Substitutions in a minibinder against an Alphatristromavirus structural protein

The starting design was a helical minibinder of 65 residues, modelled with its second and third helices lying against a structural protein from Alphatristromavirus.

Target sequence: MSVAREIISIINDATLSGREKIERVLEILGRLGGFAVDLSIMDVGAVVIDVYKDEIRVGLIFRRFGKTLVVTIREEKVVETWWTHRFP

Starting binder sequence: PAWQEEVENIIRSKFSGEEAETLIEGFRELVEESDDDEEFGRQLAFLMIAVVAAVLEFLRRRRRQ

Binder helix 2 ran along the target strand that carries V78, T81 and W83, and its E33 formed a salt bridge with target K67. Around the turn between the helices, binder D37 paired with target R64, and binder F40 rested against R64 and F65. Helix 3 laid a row of nonpolar side chains across the target's sheet and ended with binder R60 and R63 beside target E76.

All structures and changes in binding described here were computed by a model, and none was measured. Each variant was made from the best design so far, called the parent sequence, and compared with it. Substitutions always refer to the binder.

The variant L47→I/V52→I/E57→N scored above the starting design. In helix 3, I47 stayed against target I11 but exchanged target V47 and L60 for I41. I52, one carbon larger than valine, kept target V71 and also reached V58, while N57 gave up a marginal contact with target L26. On helix 2, binder G26 and L30 both picked up target W83. Fuller packing against the sheet may have helped, although the substitutions were not tested separately. This variant became the parent sequence.

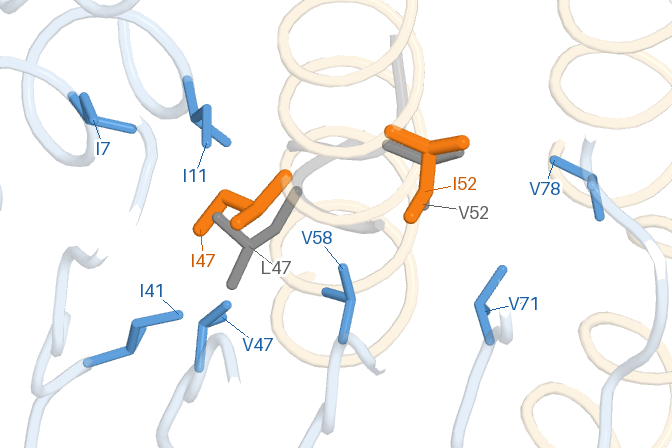
L47→I and V52→I are shown near target I11, I41, V58 and V71, with old side chains in gray, new ones in orange and target residues in blue. Only one of the repeated predictions is pictured each time, with dashes for its possible hydrogen bonds; some don't hold up in repeat predictions, and the text doesn't count them.

With L44→I/V55→Y, computed binding went down. In the parent sequence, L44 touched target F62 and V55 touched target I73, but the variant could not be placed reliably, so its contacts were unknown. Tyrosine may have been too bulky for the space that valine occupied, or the branching of isoleucine may have fitted poorly at position 44. Neither substitution was kept.

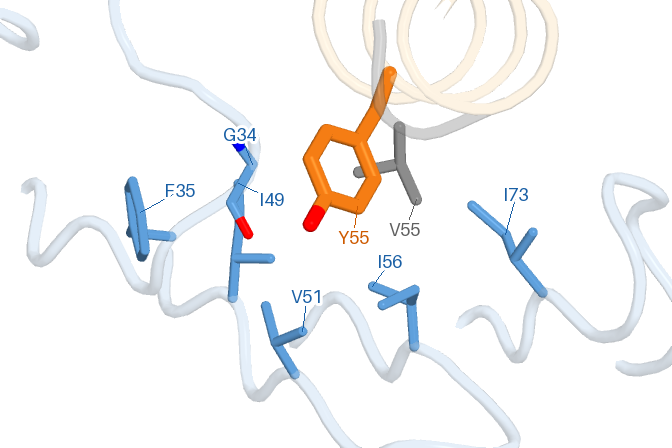
V55→Y is shown among target F35, I49, I56 and I73.

L56→M left computed binding essentially unchanged. Methionine retained the contacts of leucine with target I73 and K77, while both this position and binder R60 stopped packing against target E76. The site appeared to accept either of these similarly sized nonpolar side chains, and leucine stayed.

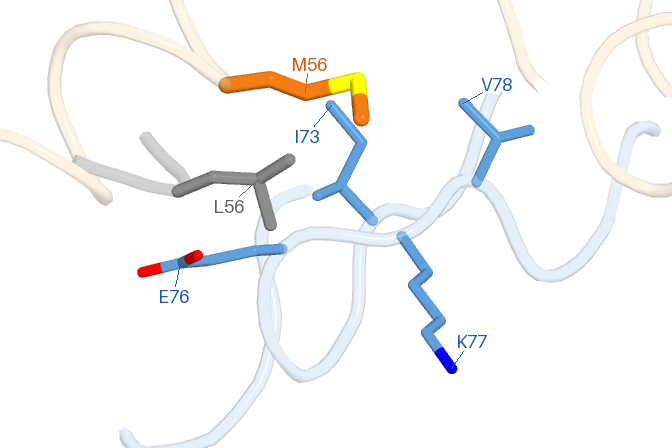
L56→M is shown beside target I73, E76, K77 and V78.

The pair L44→A/F46→L was predicted to stabilize the complex. Alanine still reached target F62, and neither side chain at position 46 had a consistent partner. The gains came elsewhere: the backbone of binder G26 hydrogen bonded to target T81, binder L30 met target F65, and binder D37 packed against target R64. A smaller residue at 44 may have let the helices settle closer, though a contribution from position 46 could not be excluded. Both substitutions were carried forward.

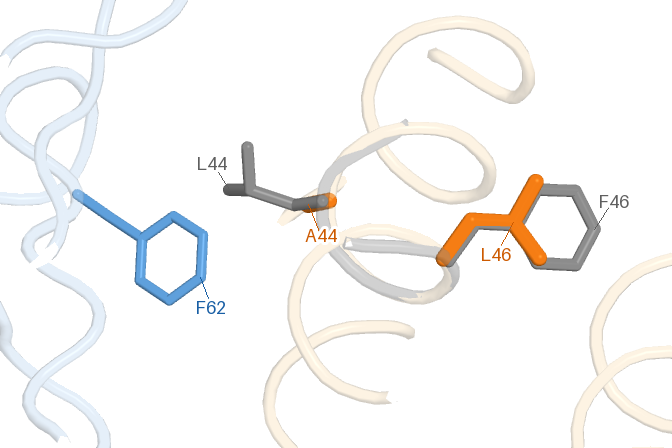
L44→A and F46→L are shown with target F62, with the old binder laid onto the new pose.

L23→Y ranked far worse than the parent sequence and was discarded. Leucine had rested on target V71 and V78, two nonpolar residues of the sheet, and with tyrosine no dependable binding arrangement emerged. Since this was the only substitution, the result suggested that the patch could not accommodate a long, rigid ring with a polar tip.

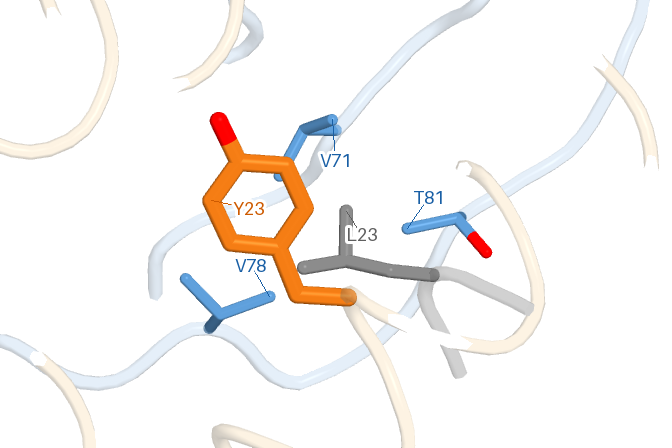
L23→Y is shown with target V71, V78 and T81.

The variant E19→S/F40→Y/V55→I scored about level with the parent sequence. S19 preserved the hydrogen bond to the backbone of target V78 but no longer reached K77. Y40 kept target R64 and F65 while losing V44 and F62, and I55 kept target I73 while trading L29 and I56 for I49. A salt bridge from binder E29 to target K67 also disappeared. The effects may have been small or may have cancelled, and the parent sequence was retained.

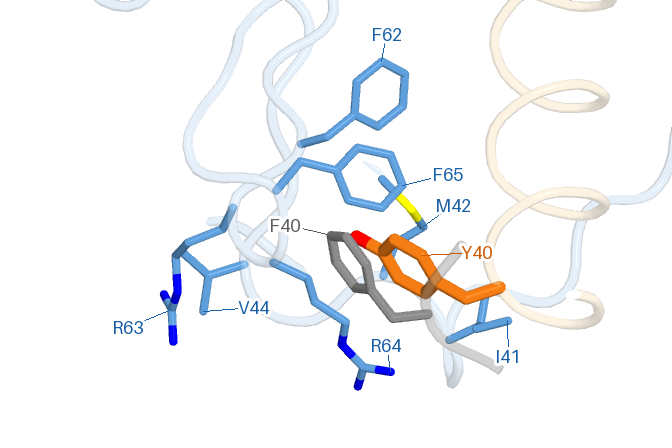
F40→Y is shown near target M42, V44, F62, R64 and F65.

Computed binding fell with T22→A/A44→P. A22 kept its backbone hydrogen bond to target T81 but lost the packing of threonine against V78 and E80. P44 still touched target F62, yet nearby binder F40 lost that same ring, and binder D37 lost its salt bridge with target R64. Proline lacks the amide hydrogen used in helical hydrogen bonding, so it may have distorted helix 3, adding to any cost of the shorter side chain at 22. The variant was set aside.

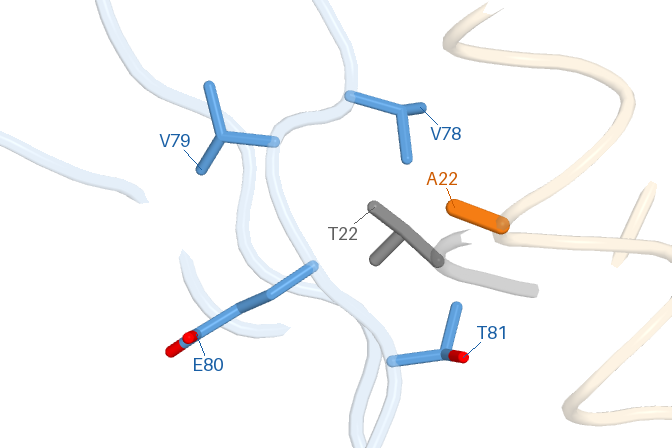
T22→A is shown against target V78, V79, E80 and T81.

L30→I/R60→K ranked better and became the parent sequence. I30 kept the contacts of leucine with target F62, F65 and W83 and added L69. Close by, binder E29 gained a hydrogen bond to target W83, and binder S34 came against target F65. K60 gave up the contacts of arginine with target E76, and binder T22 and G26 lost their backbone hydrogen bonds to the target. A closer fit in the aromatic cluster plausibly outweighed these losses, but neither substitution was tested alone.

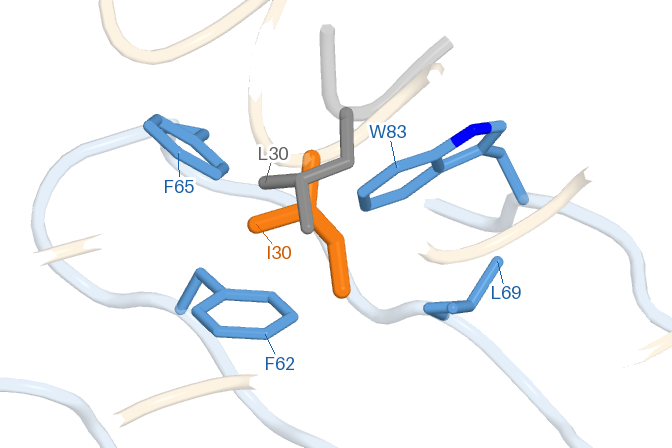
L30→I is shown among target F62, F65, L69 and W83.

On this parent sequence, E19→S/F40→Y was predicted to destabilize the complex. S19 again held target V78 and lost K77. Y40 made new hydrogen bonds to the target backbone at V44, R63 and R64, but binder S34 lost target R64 and F65, and binder I30 lost target L69. Making room for the hydroxyl may therefore have cost neighbouring contacts. The earlier, neutral variant had a different parent sequence and included V55→I, and either could account for the difference. The pair was not adopted.

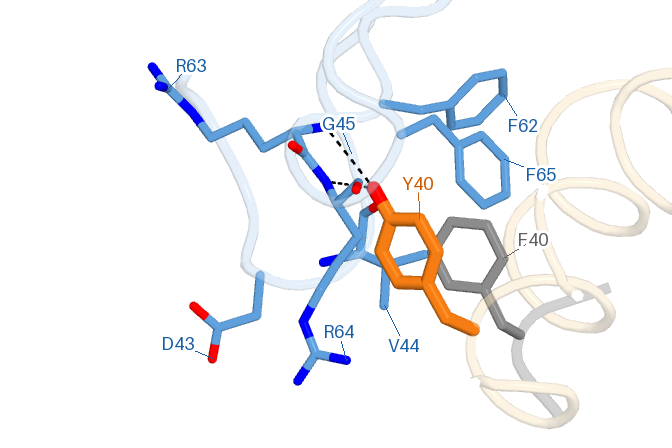
F40→Y is shown with target V44, F62, R63, R64 and F65.

S34→W/R61→D scored far below the parent sequence and was dropped. Tryptophan still touched target F65, but the backbone hydrogen bond from position 34 to target R64 was gone. D61 only grazed target G18 and R19, whereas arginine had had no regular partner. The binder shifted on the target, breaking the salt bridge from its D37 to target R64 and the contact from its I30 to target L69. Crowding by the large ring at the end of helix 2 was one possible cause.

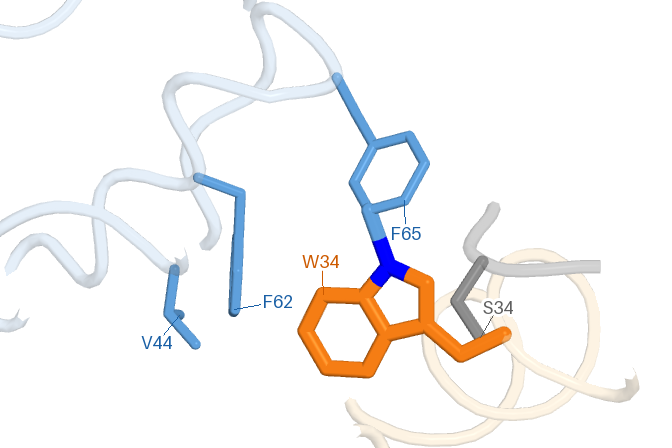
S34→W is shown near target V44, F62 and F65, with the old binder laid onto the new pose.

Computed binding dropped sharply with E29→Y/I52→Y. In the parent sequence, E29 hydrogen bonded to target W83, and I52 sat among target V58, V71 and I73. The variant's position on the target was too uncertain for its contacts to be read. An aromatic ring may have overfilled the aliphatic site at 52, though the tyrosine at 29 could also have been responsible. Both were rejected.

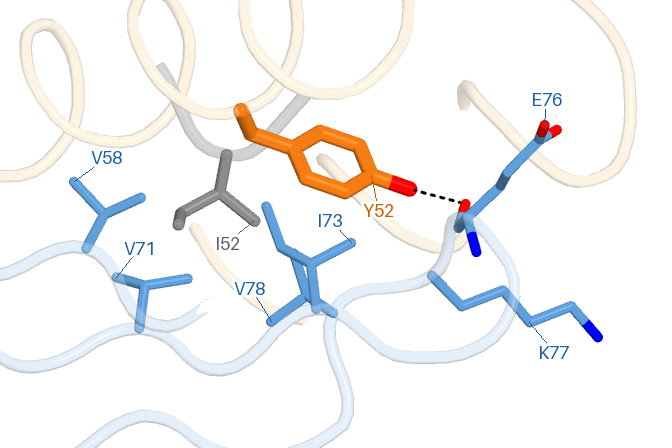
I52→Y is shown among target V58, V71, I73 and V78.

The single substitution S34→F ranked far worse, and serine was retained. Phenylalanine lay against target R64 and F65 but, like tryptophan, lacked the backbone hydrogen bond to R64. Binder I30, E33 and I52 also lost their packing against target L69, K67 and I73, respectively. This variant isolated position 34 and supported the inference that a large ring there disturbed the seating of the binder, even while making contacts of its own.

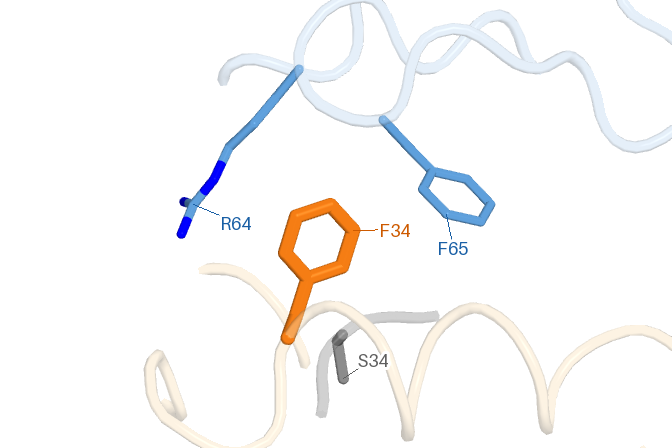
S34→F is shown beside target R64 and F65.

G26→M/F40→E/R63→W was predicted to destabilize the complex greatly, and it yielded no trustworthy bound structure. Each substitution carried a chemical risk. Methionine added bulk where glycine had skimmed target L69 and T81. Glutamate placed a charge where phenylalanine had met target F62, R64 and F65, and tryptophan removed the charge that had paired with target E76. Their shares of the loss could not be separated, and none was kept.

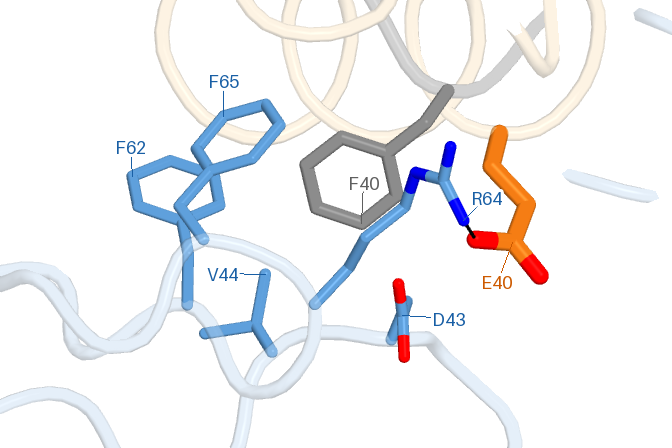
F40→E is shown with target D43, V44, F62, R64 and F65.

The variant L59→A/R61→V scored below the parent sequence, which remained in place. Leucine had packed against target I56 and E76, which alanine scarcely reached, and position 61 had no lasting contact before or after. Binder T22 and V55 gained contacts with target T81 and V58, respectively, while binder E29 lost its hydrogen bond to target W83. Lost packing near the end of helix 3 seemed the simplest explanation, though it was not tested alone.

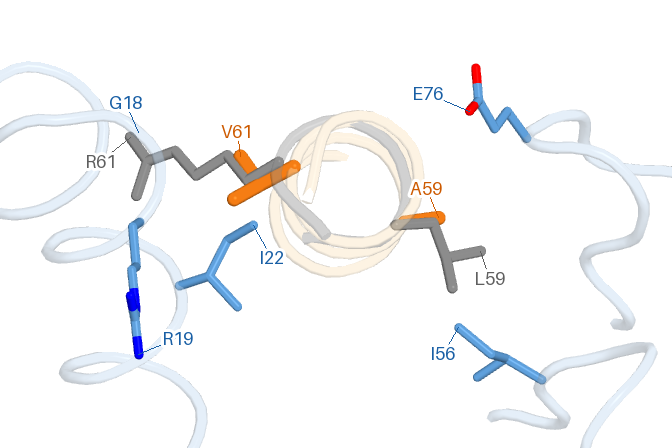
L59→A and R61→V are shown with target G18, R19, I22, I56 and E76, with the old binder laid onto the new pose.

With E33→H/F40→Q, computed binding went down steeply. Histidine still lay against target F65 and K67 but did not form the salt bridge to K67. Glutamine touched only target D43, leaving F62, R64 and F65, and binder S34 also lost its hold on that region. The variant thus removed a charge pair and aromatic packing together, either of which could have mattered. It was not carried forward.

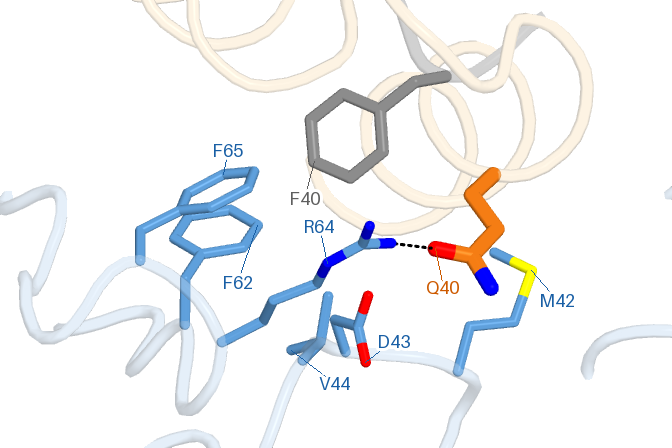
F40→Q is shown near target D43, F62, R64 and F65.

E29→S scored above the parent sequence and was kept. Serine both hydrogen bonded to and packed against target W83, as glutamate had, and binder E33, one helical turn away, now reached the same ring. The shorter, neutral side chain may have made room for E33 or eased repulsion between the two glutamates.

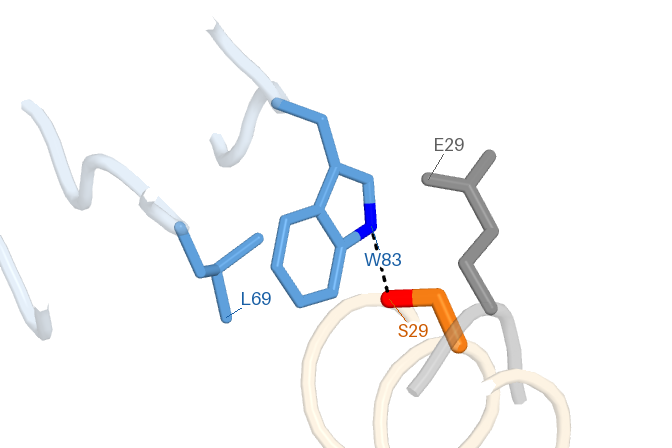
E29→S is shown with target L69 and W83.

This last variant was the best overall and ranked far better than the starting design. It carried E29→S/L30→I/L44→A/F46→L/L47→I/V52→I/E57→N/R60→K, and its interface was predicted with confidence. In that structure, the first half of binder helix 3 met target loop residues F35, V37, D38 and M42, whereas at the start it had touched target I11, N12, G18 and K21. This rearrangement could not be assigned to any one substitution.

Final binder sequence: PAWQEEVENIIRSKFSGEEAETLIEGFRSIVEESDDDEEFGRQAALIMIAVIAAVLNFLKRRRRQ

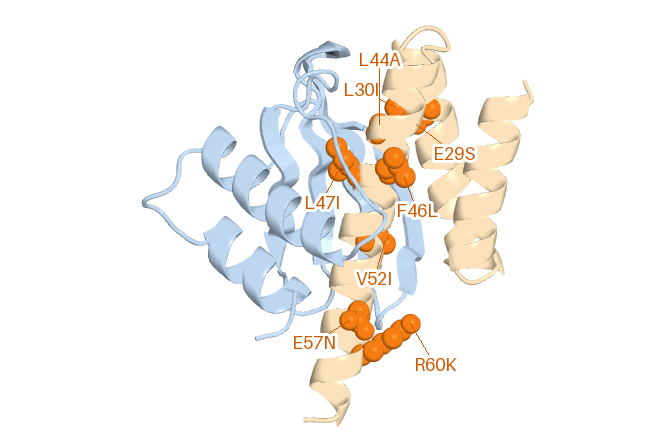
The final complex is shown with the target in pale blue, the binder in pale orange and the side chains that differ from the start as orange spheres.

Taken together, the predictions favored aliphatic side chains of moderate size against the target's sheet: binder L23 on target V71 and V78, binder I52 on target V58, V71 and I73, and binder V55, L56 and L59 around target I56, I73 and E76. Methionine was tolerated at 56. Tyrosine was strongly disfavored at 23, and variants containing tyrosine at 52 or 55, or alanine at 59, also ranked worse, although each carried a second substitution.

Around target F62, F65 and W83, the predictions favored a binder with isoleucine at 30, phenylalanine at 40 and small residues beside them: serine at 29 and 34 and alanine at 44. Of these, only the two serines were supported by single substitutions. The best design also retained salt bridges from binder E33, D37 and R63 to target K67, R64 and E76, respectively. The clearest feature to avoid in this region was a large aromatic ring at 34, followed, on the evidence of combined substitutions, by glutamate or glutamine at 40 and proline at 44.